Side-chain replacements in a minibinder against Thermus hydroxyacylglutathione hydrolase

The target is hydroxyacylglutathione hydrolase from Thermus.

Target sequence: MPWRPVGHGVEALYLATPLGRRVGYGVYVYRYRWLLVDTGPPKARPFAPEAEGALLTHAHEDHAGGASRLGLPVYGSALTAALVAAPKPLRLYRRLVWGNPRPARVEVAERVGPLHLLPTPGHAPDHVALYDPGAGLLFGGDLFLGVRASLATPGFDLQALLQSLRRVLALKPRAFFCAHAGALQAPLEALQAKLDFLERKREEALRLKARGLTPKEALQRLFGGESPLALLSGGEMSRLAFVEALMMES

Starting minibinder, 66 residues: MEIDDQFEILIKKYPKNFAFLVKAANVFQKNIDEGKTSEDLIKKLRKAAKDYGADQAALDDLEALF

A model of the two together, with the target as the first chain:
Amino acid sequence: MPWRPVGHGVEALYLATPLGRRVGYGVYVYRYRWLLVDTGPPKARPFAPEAEGALLTHAHEDHAGGASRLGLPVYGSALTAALVAAPKPLRLYRRLVWGNPRPARVEVAERVGPLHLLPTPGHAPDHVALYDPGAGLLFGGDLFLGVRASLATPGFDLQALLQSLRRVLALKPRAFFCAHAGALQAPLEALQAKLDFLERKREEALRLKARGLTPKEALQRLFGGESPLALLSGGEMSRLAFVEALMMES
Amino acid sequence: MEIDDQFEILIKKYPKNFAFLVKAANVFQKNIDEGKTSEDLIKKLRKAAKDYGADQAALDDLEALF
């Protein structure tokens, strides 16, 4: 699939592995000026970067997996750099979906060209958004994923995610590029709707907790059951983990 | 050949058994996590194959990896 223009001088490339295509799960790499945003999964087909450097939103294998192969300077936060330099062994389902990441050198930066690395933890502790304040463009990585996204993985932090969404919404970005959902048509509405969804579900979950419901019982009430993706991950990615996070008191 | 490559080959070969083979990958991972033997693994894979109604050929090829 070739690079596609997605507005504002940004191009997008959708990458998936063979198993990822089968389950409808891929990831975007963006190109803006001379920079890439993320590097794709380890098992992705080769692509010509036609860029002078890459910035990582975070160390998950579908974002950092190409870092060892690009032959370009790669930049990220200090925590992302540490994680990518020494990747932990992945569980088998992640290797099947995305591949095995190789160690890569990542240069620590707070800014590269027009893009500022803004801490936006919640999805993962090392997560940053990449922001061009002059153009009002924001590369959100996995901050958004979808208004009703309701899965958690290890390292998920709901309170941090809420704070990160509020911070990004306050910037009033003209454009928002999600690593999985692509360029958002109405970014302020979508981000606000996601924040409202999370706050409403947290309020509902806390009321169920106050009534004595377990997370499993609350999962049934809030979402009608578990996600099929919990089967794929052997429970590592789950709605149950998300409900557990909703039921935590601050 | 790495184990993830072997599972990918089986998934491509037995597309109707996708759900079973995904479950089997997770059973394999749990068996490693718990430090259990290949005999323990094979028993769990056979149970999963029965629960999922997997083709015998898919189970046979999977067992041959271990």
């Amino acid at each position: 699939m070739p690079w596609r223009p997605v507005g504002h001088g940004v191009e997008a490339l959708y990458l998936a592995t063979p198993l990822g295509r089968r389950v409808g799960y891929g990831v975007y790499v963006y190109r803006y000026r001379w920079l890439l945003v993320d590097t794709g999964p380890p098992k992705a087909r080769p692509f010509a970067p036609e860029a002078e450097g890459a910035l990582l939103t975070h160390a998950h294998e579908d974002h950092a997996g190409g870092a060892s192969r690009l032959g370009l300077p790669v930049y990220g936060s200090a925590l992302t750099a540490a994680l990518v330099a020494a990747p932990k062994p992945l569980r088998l389902y992640r290797r099947l979906v995305w591949g095995n990441p190789r160690p890569a050198r990542v240069e620590v930066a707070e800014r590269v060209g027009p893009l500022h690395l803004l801490p936006t933890p919640g999805h993962a502790p090392d997560h940053v958004a990449l922001y061009d304040p002059g153009a009002g463009l924001l590369f959100g990585g996995d901050l958004f994923l979808g208004v009703r996204a309701s899965l958690a993985t290890p390292g998920f932090d709901l309170q941090a995610l809420l704070q990160s969404l509020r911070r990004v919404l306050a910037l009033k970005p003209r454009a928002f590029f999600c690593a999985h959902a692509g360029a958002l048509q109405a970014p302020l509405e979508a981000l606000q709707a996601k924040l409202d969804f999370l706050e409403r579900k947290r309020e509902e979950a806390l009321r169920l907790k106050a009534r004595g419901l377990t997370p499993k019982e609350a999962l049934q009430r809030l979402f009608g059951g578990e996600s099929p993706l919990a089967l794929l991950s052997g429970g590592e990615m789950s709605r149950l983990a998300f409900v557990e996070a909703l039921m935590m008191e601050s | 050949m790495e184990i993830d490559d072997q599972f990918e080959i089986l998934i491509k070969k037995y597309p109707k058994n996708f759900a079973f083979l995904v479950k089997a990958a997770n059973v394999f991972q749990k068996n490693i996590d718990e430090g259990k033997t290949s005999e323990d693994l094979i028993k769990k894979l056979r149970k999963a194959a029965k629960d999922y109604g997997a083709d015998q050929a898919a189970l046979d090829d999977l067992e041959a990896l271990f």

All structures and changes in binding described here are computed predictions, not measurements.

The Phe7Val variant is predicted to bind the target far worse than the starting design. Phe7, on the binder's first helix, rests against target Leu92 and Leu96, and with valine the binder has no reliable placement. The shorter side chain probably cannot cover this hydrophobic patch.

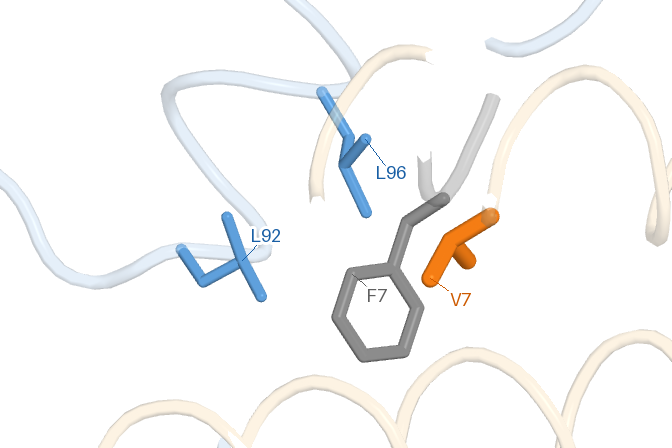
Phe7Val beside target Leu92 and Leu96, with the old side chain in gray, the new one in orange and target residues in blue. Throughout, dashed lines are the polar contacts of just the one model drawn; only those that persist from model to model count as bonds in the text.

With Asp4Ala + Lys12Met, predicted target engagement improves. In the first helix, Ala4 gives up the aspartate's salt bridges to target Lys43 and Arg95 but still touches Arg95, which now pairs with binder Glu2. Lys12 only grazes target Pro18, and Met12 has no steady contact at this stage. Alanine may leave room for the new pairing, though neither replacement is tested alone. This candidate becomes the incumbent, the best design so far and the base for further replacements.

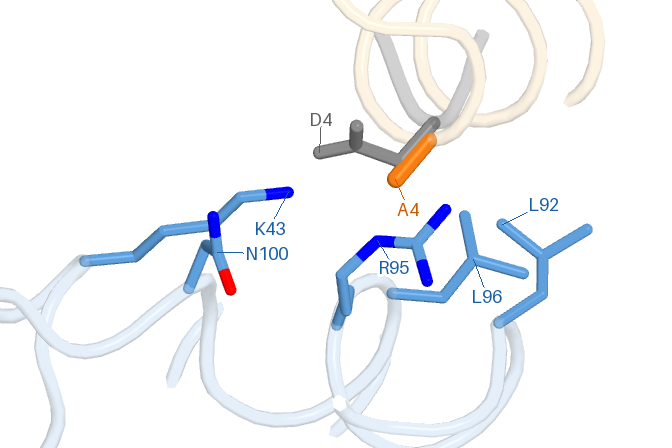
Asp4Ala with target Lys43, Leu92, Arg95, Leu96 and Asn100.

Glu2Asp + Phe18Glu seems to diminish predicted affinity sharply. In the incumbent, Glu2 reaches target Arg95 from the N-terminal loop, and Phe18 on the second helix lies against target Leu19 and Arg22. The candidate cannot be placed with confidence. A charge beside that leucine is a plausible cause, but the shorter acid at position 2 may contribute.

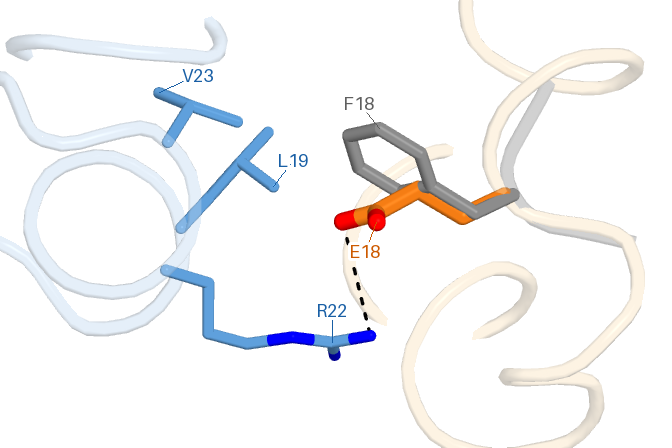
Phe18Glu with target Leu19, Arg22 and Val23.

The Ala4Phe + Asp33Glu variant is expected to bind far worse than the incumbent. Ala4 sits against target Arg95, and Asp33 on the second helix forms a salt bridge with target Arg91. No dependable arrangement emerges after the change. The ring may crowd Arg95, or the longer acid may fit Arg91 poorly.

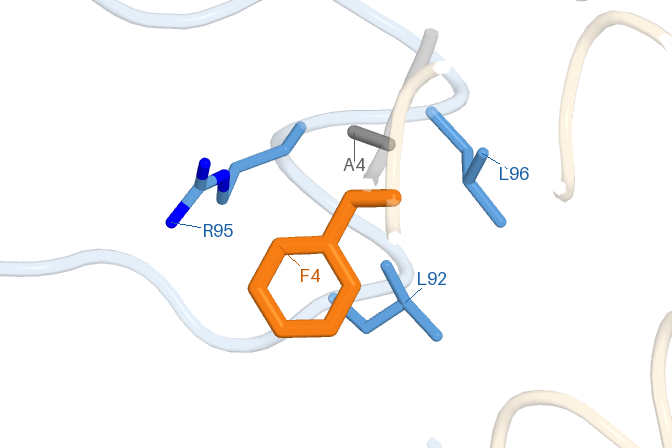
Ala4Phe with target Leu92, Arg95 and Leu96.

For Glu2Trp + Gln29Tyr, computed engagement is greatly reduced. Tryptophan cannot reproduce the salt bridge from Glu2 to target Arg95. Gln29, on the second helix, leans on target Arg91 and hydrogen-bonds to the backbone of target Leu92, a geometry that tyrosine is unlikely to match. The new pose is too uncertain to show which loss matters more.

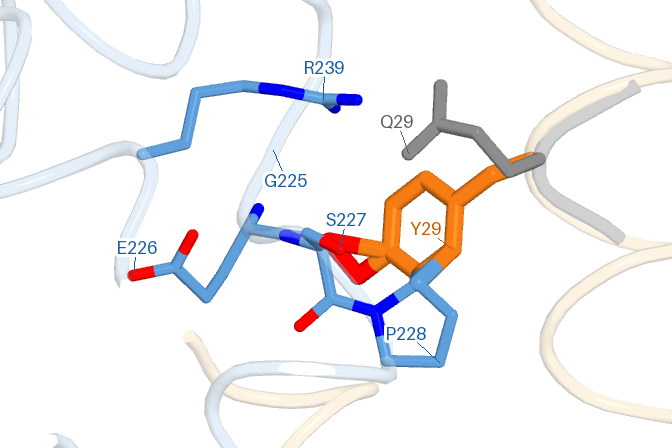
Gln29Tyr with target Gly225, Glu226, Ser227, Pro228 and Arg239, the old binder overlaid on the new pose.

Val22Ile + Ala25Val appears to enhance predicted affinity. Both positions lie on the second helix. Ile22 keeps the contact with target Leu232, while Val25 keeps target Leu92 and adds Tyr93. On the first helix, Ile11 takes over from Phe7 against target Leu96. Slightly larger aliphatic groups probably fill this nonpolar surface more closely, although the credit belongs to the pair. Both are carried into the new incumbent.

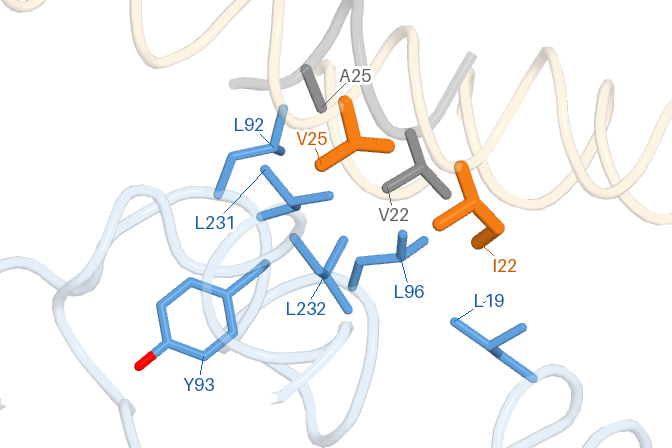
Val22Ile + Ala25Val with target Leu19, Leu92, Tyr93, Leu96, Leu231 and Leu232.

The Glu8Phe + Met12Val variant is modelled as binding far worse. In the incumbent's first helix, Glu8 touches target Pro18 and forms a salt bridge with target Lys43, and Met12 now lies across target Pro18, Leu19 and Arg22. Phe8 instead meets target Leu19, Tyr93 and Leu96, while Val12 only brushes Leu19 and Leu96. Binder Glu2 and Ile11 also lose their packing on target Arg95 and Leu96, respectively. The new hydrophobic contacts apparently do not repay these losses.

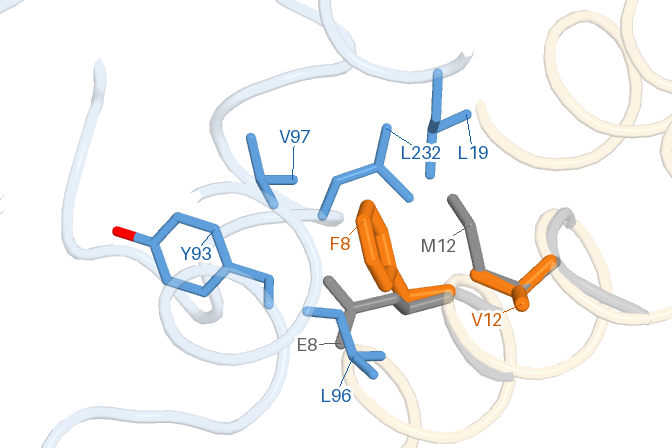
Glu8Phe + Met12Val with target Leu19, Tyr93, Leu96, Val97 and Leu232, the old binder overlaid on the new pose.

The predicted effect of Glu2Pro + Ile22Ser is a large drop in engagement. Proline removes the charge that pairs with target Arg95, and serine puts a small polar group where Ile22 meets target Leu232. Either could explain why the candidate finds no convincing position on the target.

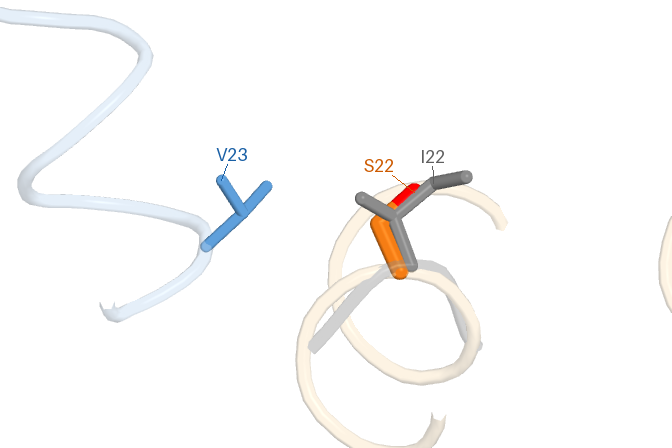
Ile22Ser with target Val23, the old binder overlaid on the new pose.

Glu2Asp + Ala4Leu seems to lower computed affinity. Asp2 keeps the salt bridge to target Arg95 but no longer packs against it. Leu4 touches target Leu92 as well as Arg95, and binder Gln29 gains packing on that leucine too. However, binder Phe7, Ile11 and Val25 lose target Leu92, Leu96 and Tyr93, respectively. Bulk at position 4 may push these residues out of place, which would also fit the Ala4Phe candidate, though neither case isolates it.

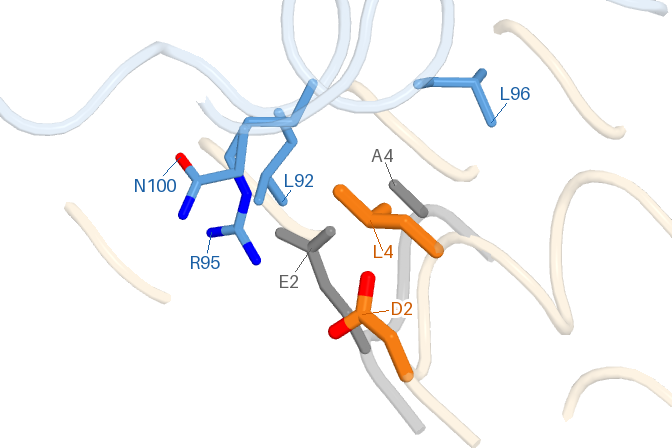
Glu2Asp + Ala4Leu with target Leu92, Arg95, Leu96 and Asn100.

The Met12Glu + Asn26Val variant is predicted to bind about as well as the incumbent. Glu12 holds none of the methionine's contacts with target Pro18, Leu19 and Arg22. On the second helix, Val26 trades a hydrogen bond to the backbone of target Leu231 for nonpolar contact with Leu231 and Leu232, and binder Val25 loses target Tyr93. Gains and losses may cancel, or both positions may matter little. The incumbent stays.

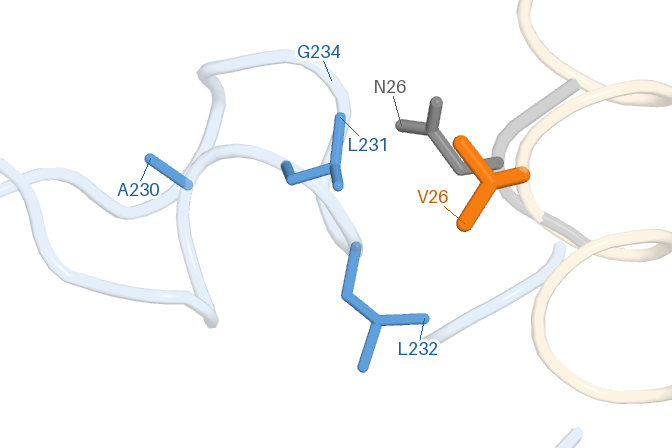
Asn26Val with target Ala230, Leu231, Leu232 and Gly234.

With Asp5Ser + Phe18Val, modelled engagement falls far below the incumbent's. Asp5, on the first helix, only skims target Lys43, and Phe18 in this incumbent makes light contact with target Leu19, Arg22 and Val23. Such faint contacts do not explain why the candidate lacks a reliable pose. Since both candidates without Phe18 fare badly, the ring may also support the binder's own fold.

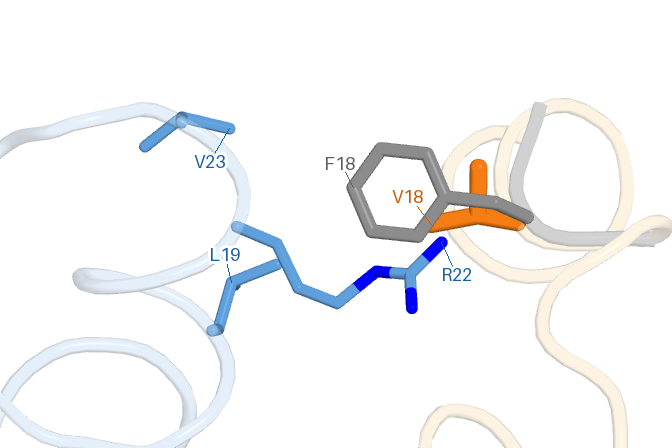
Phe18Val with target Leu19, Arg22 and Val23.

Phe28Thr seems to raise predicted affinity. This second-helix position touches target Leu92 both before and after the replacement, so the contacts do not account for the gain. A compact side chain may simply sit more easily at a leucine that other binder residues already surround. The candidate becomes the incumbent.

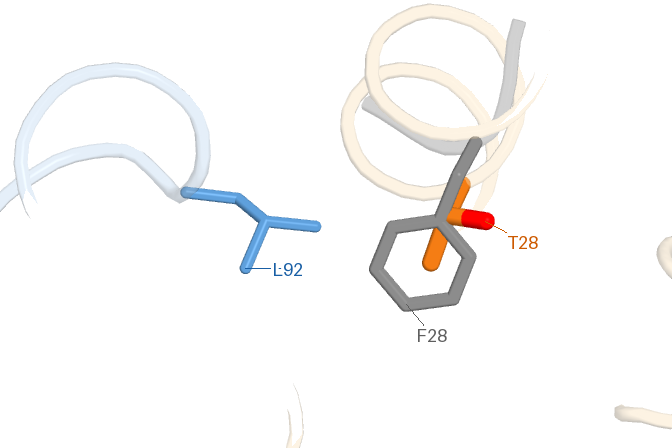
Phe28Thr with target Leu92.

The Asn26Trp variant is expected to bind worse. In the incumbent, Asn26 lightly touches target Leu231, Leu232 and Gly234. Trp26 settles against Gly234, and binder Phe18 gains contact with target Val23, yet the added packing brings no net benefit. Given that valine is tolerated here alongside Met12Glu, the indole may be too large for this site.

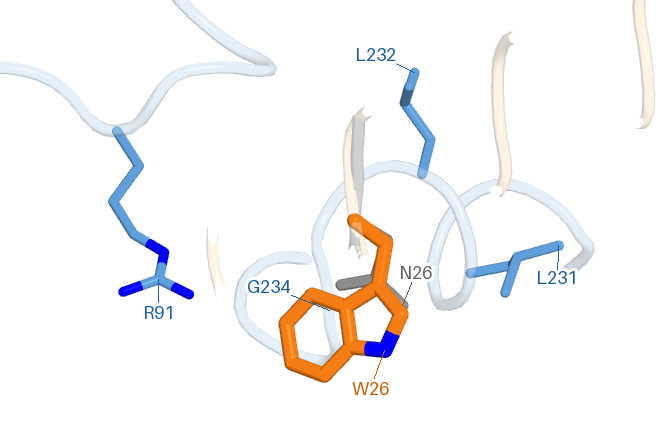
Asn26Trp with target Arg91, Leu231, Leu232 and Gly234.

For Asp5Trp + Ile22Met, predicted engagement is much reduced. Asp5 lies at the edge of target Lys43 and Ile22 rests on target Leu232, while the candidate has no trustworthy pose to compare. Flexible methionine may suit that leucine less well than β-branched valine or isoleucine, or the cost may come from exchanging an acid near the lysine for a large ring.

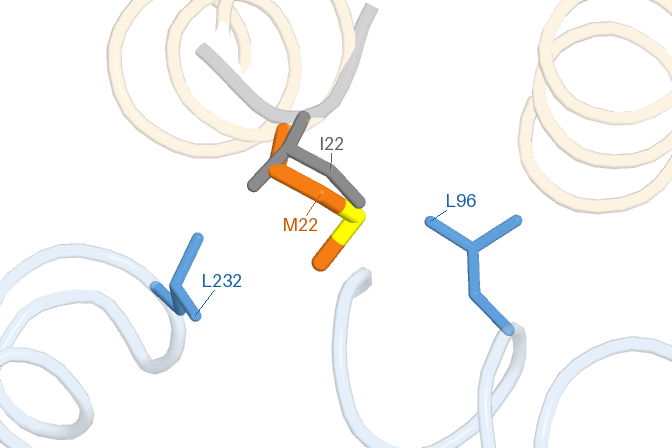
Ile22Met with target Leu96 and Leu232.

Asp5His + Glu8Asp appears to weaken computed affinity greatly. His5 makes no lasting contact with the target. Asp8 keeps the salt bridge to target Lys43 but touches target Leu96 in place of Pro18. The binder shifts, and its Glu2 stops packing against target Arg95. A shorter acid may pull the helix out of position to reach the lysine, although the lost charge at position 5 could also matter.

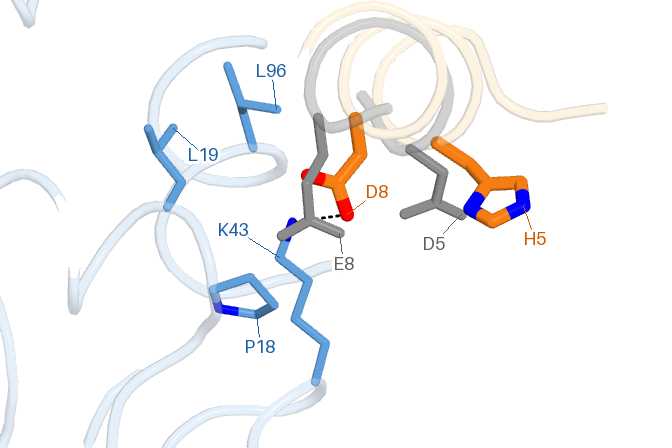
Asp5His + Glu8Asp with target Pro18, Leu19, Lys43 and Leu96.

The best design of the series carries Asp4Ala + Lys12Met + Val22Ile + Ala25Val + Phe28Thr. It is predicted to bind far better than the starting design, and its interface is modelled with confidence.

Final sequence: MEIADQFEILIMKYPKNFAFLIKAVNVTQKNIDEGKTSEDLIKKLRKAAKDYGADQAALDDLEALF

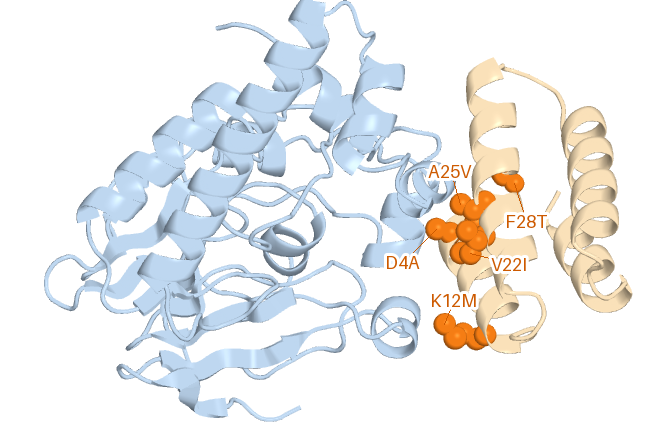
The final complex, with the target in pale blue, the binder in pale orange and the side chains that differ from the start as orange spheres.

Against this target, the predictions favor a closely fitted, mostly nonpolar face. Binder Phe7, Val25 and Thr28 gather around target Leu92, with Val25 also reaching target Tyr93, while binder Ile11 covers target Leu96 and binder Ile22 meets target Leu232. The preferred side chains are aromatic at binder positions 7 and 18, the latter beside target Leu19, and compact and β-branched at 22, 25 and 28. Met12 extends this face to target Pro18 and Arg22, but appears replaceable, at least alongside Asn26Val.

Around that face, the predictions favor acids that reach the target's basic residues: binder Glu2 for Arg95, Glu8 for Lys43 and Asp33 for Arg91. They also favor a small residue at binder position 4 and keeping Gln29 to bond with the backbone of target Leu92. They disfavor shrinking Phe7 and placing tryptophan at 26. On the less certain evidence of paired replacements, they also disfavor bulk at 4, loss of the ring at 18, serine or methionine at 22, and changes to the length or charge of the binder's acids at 2, 5, 8 and 33.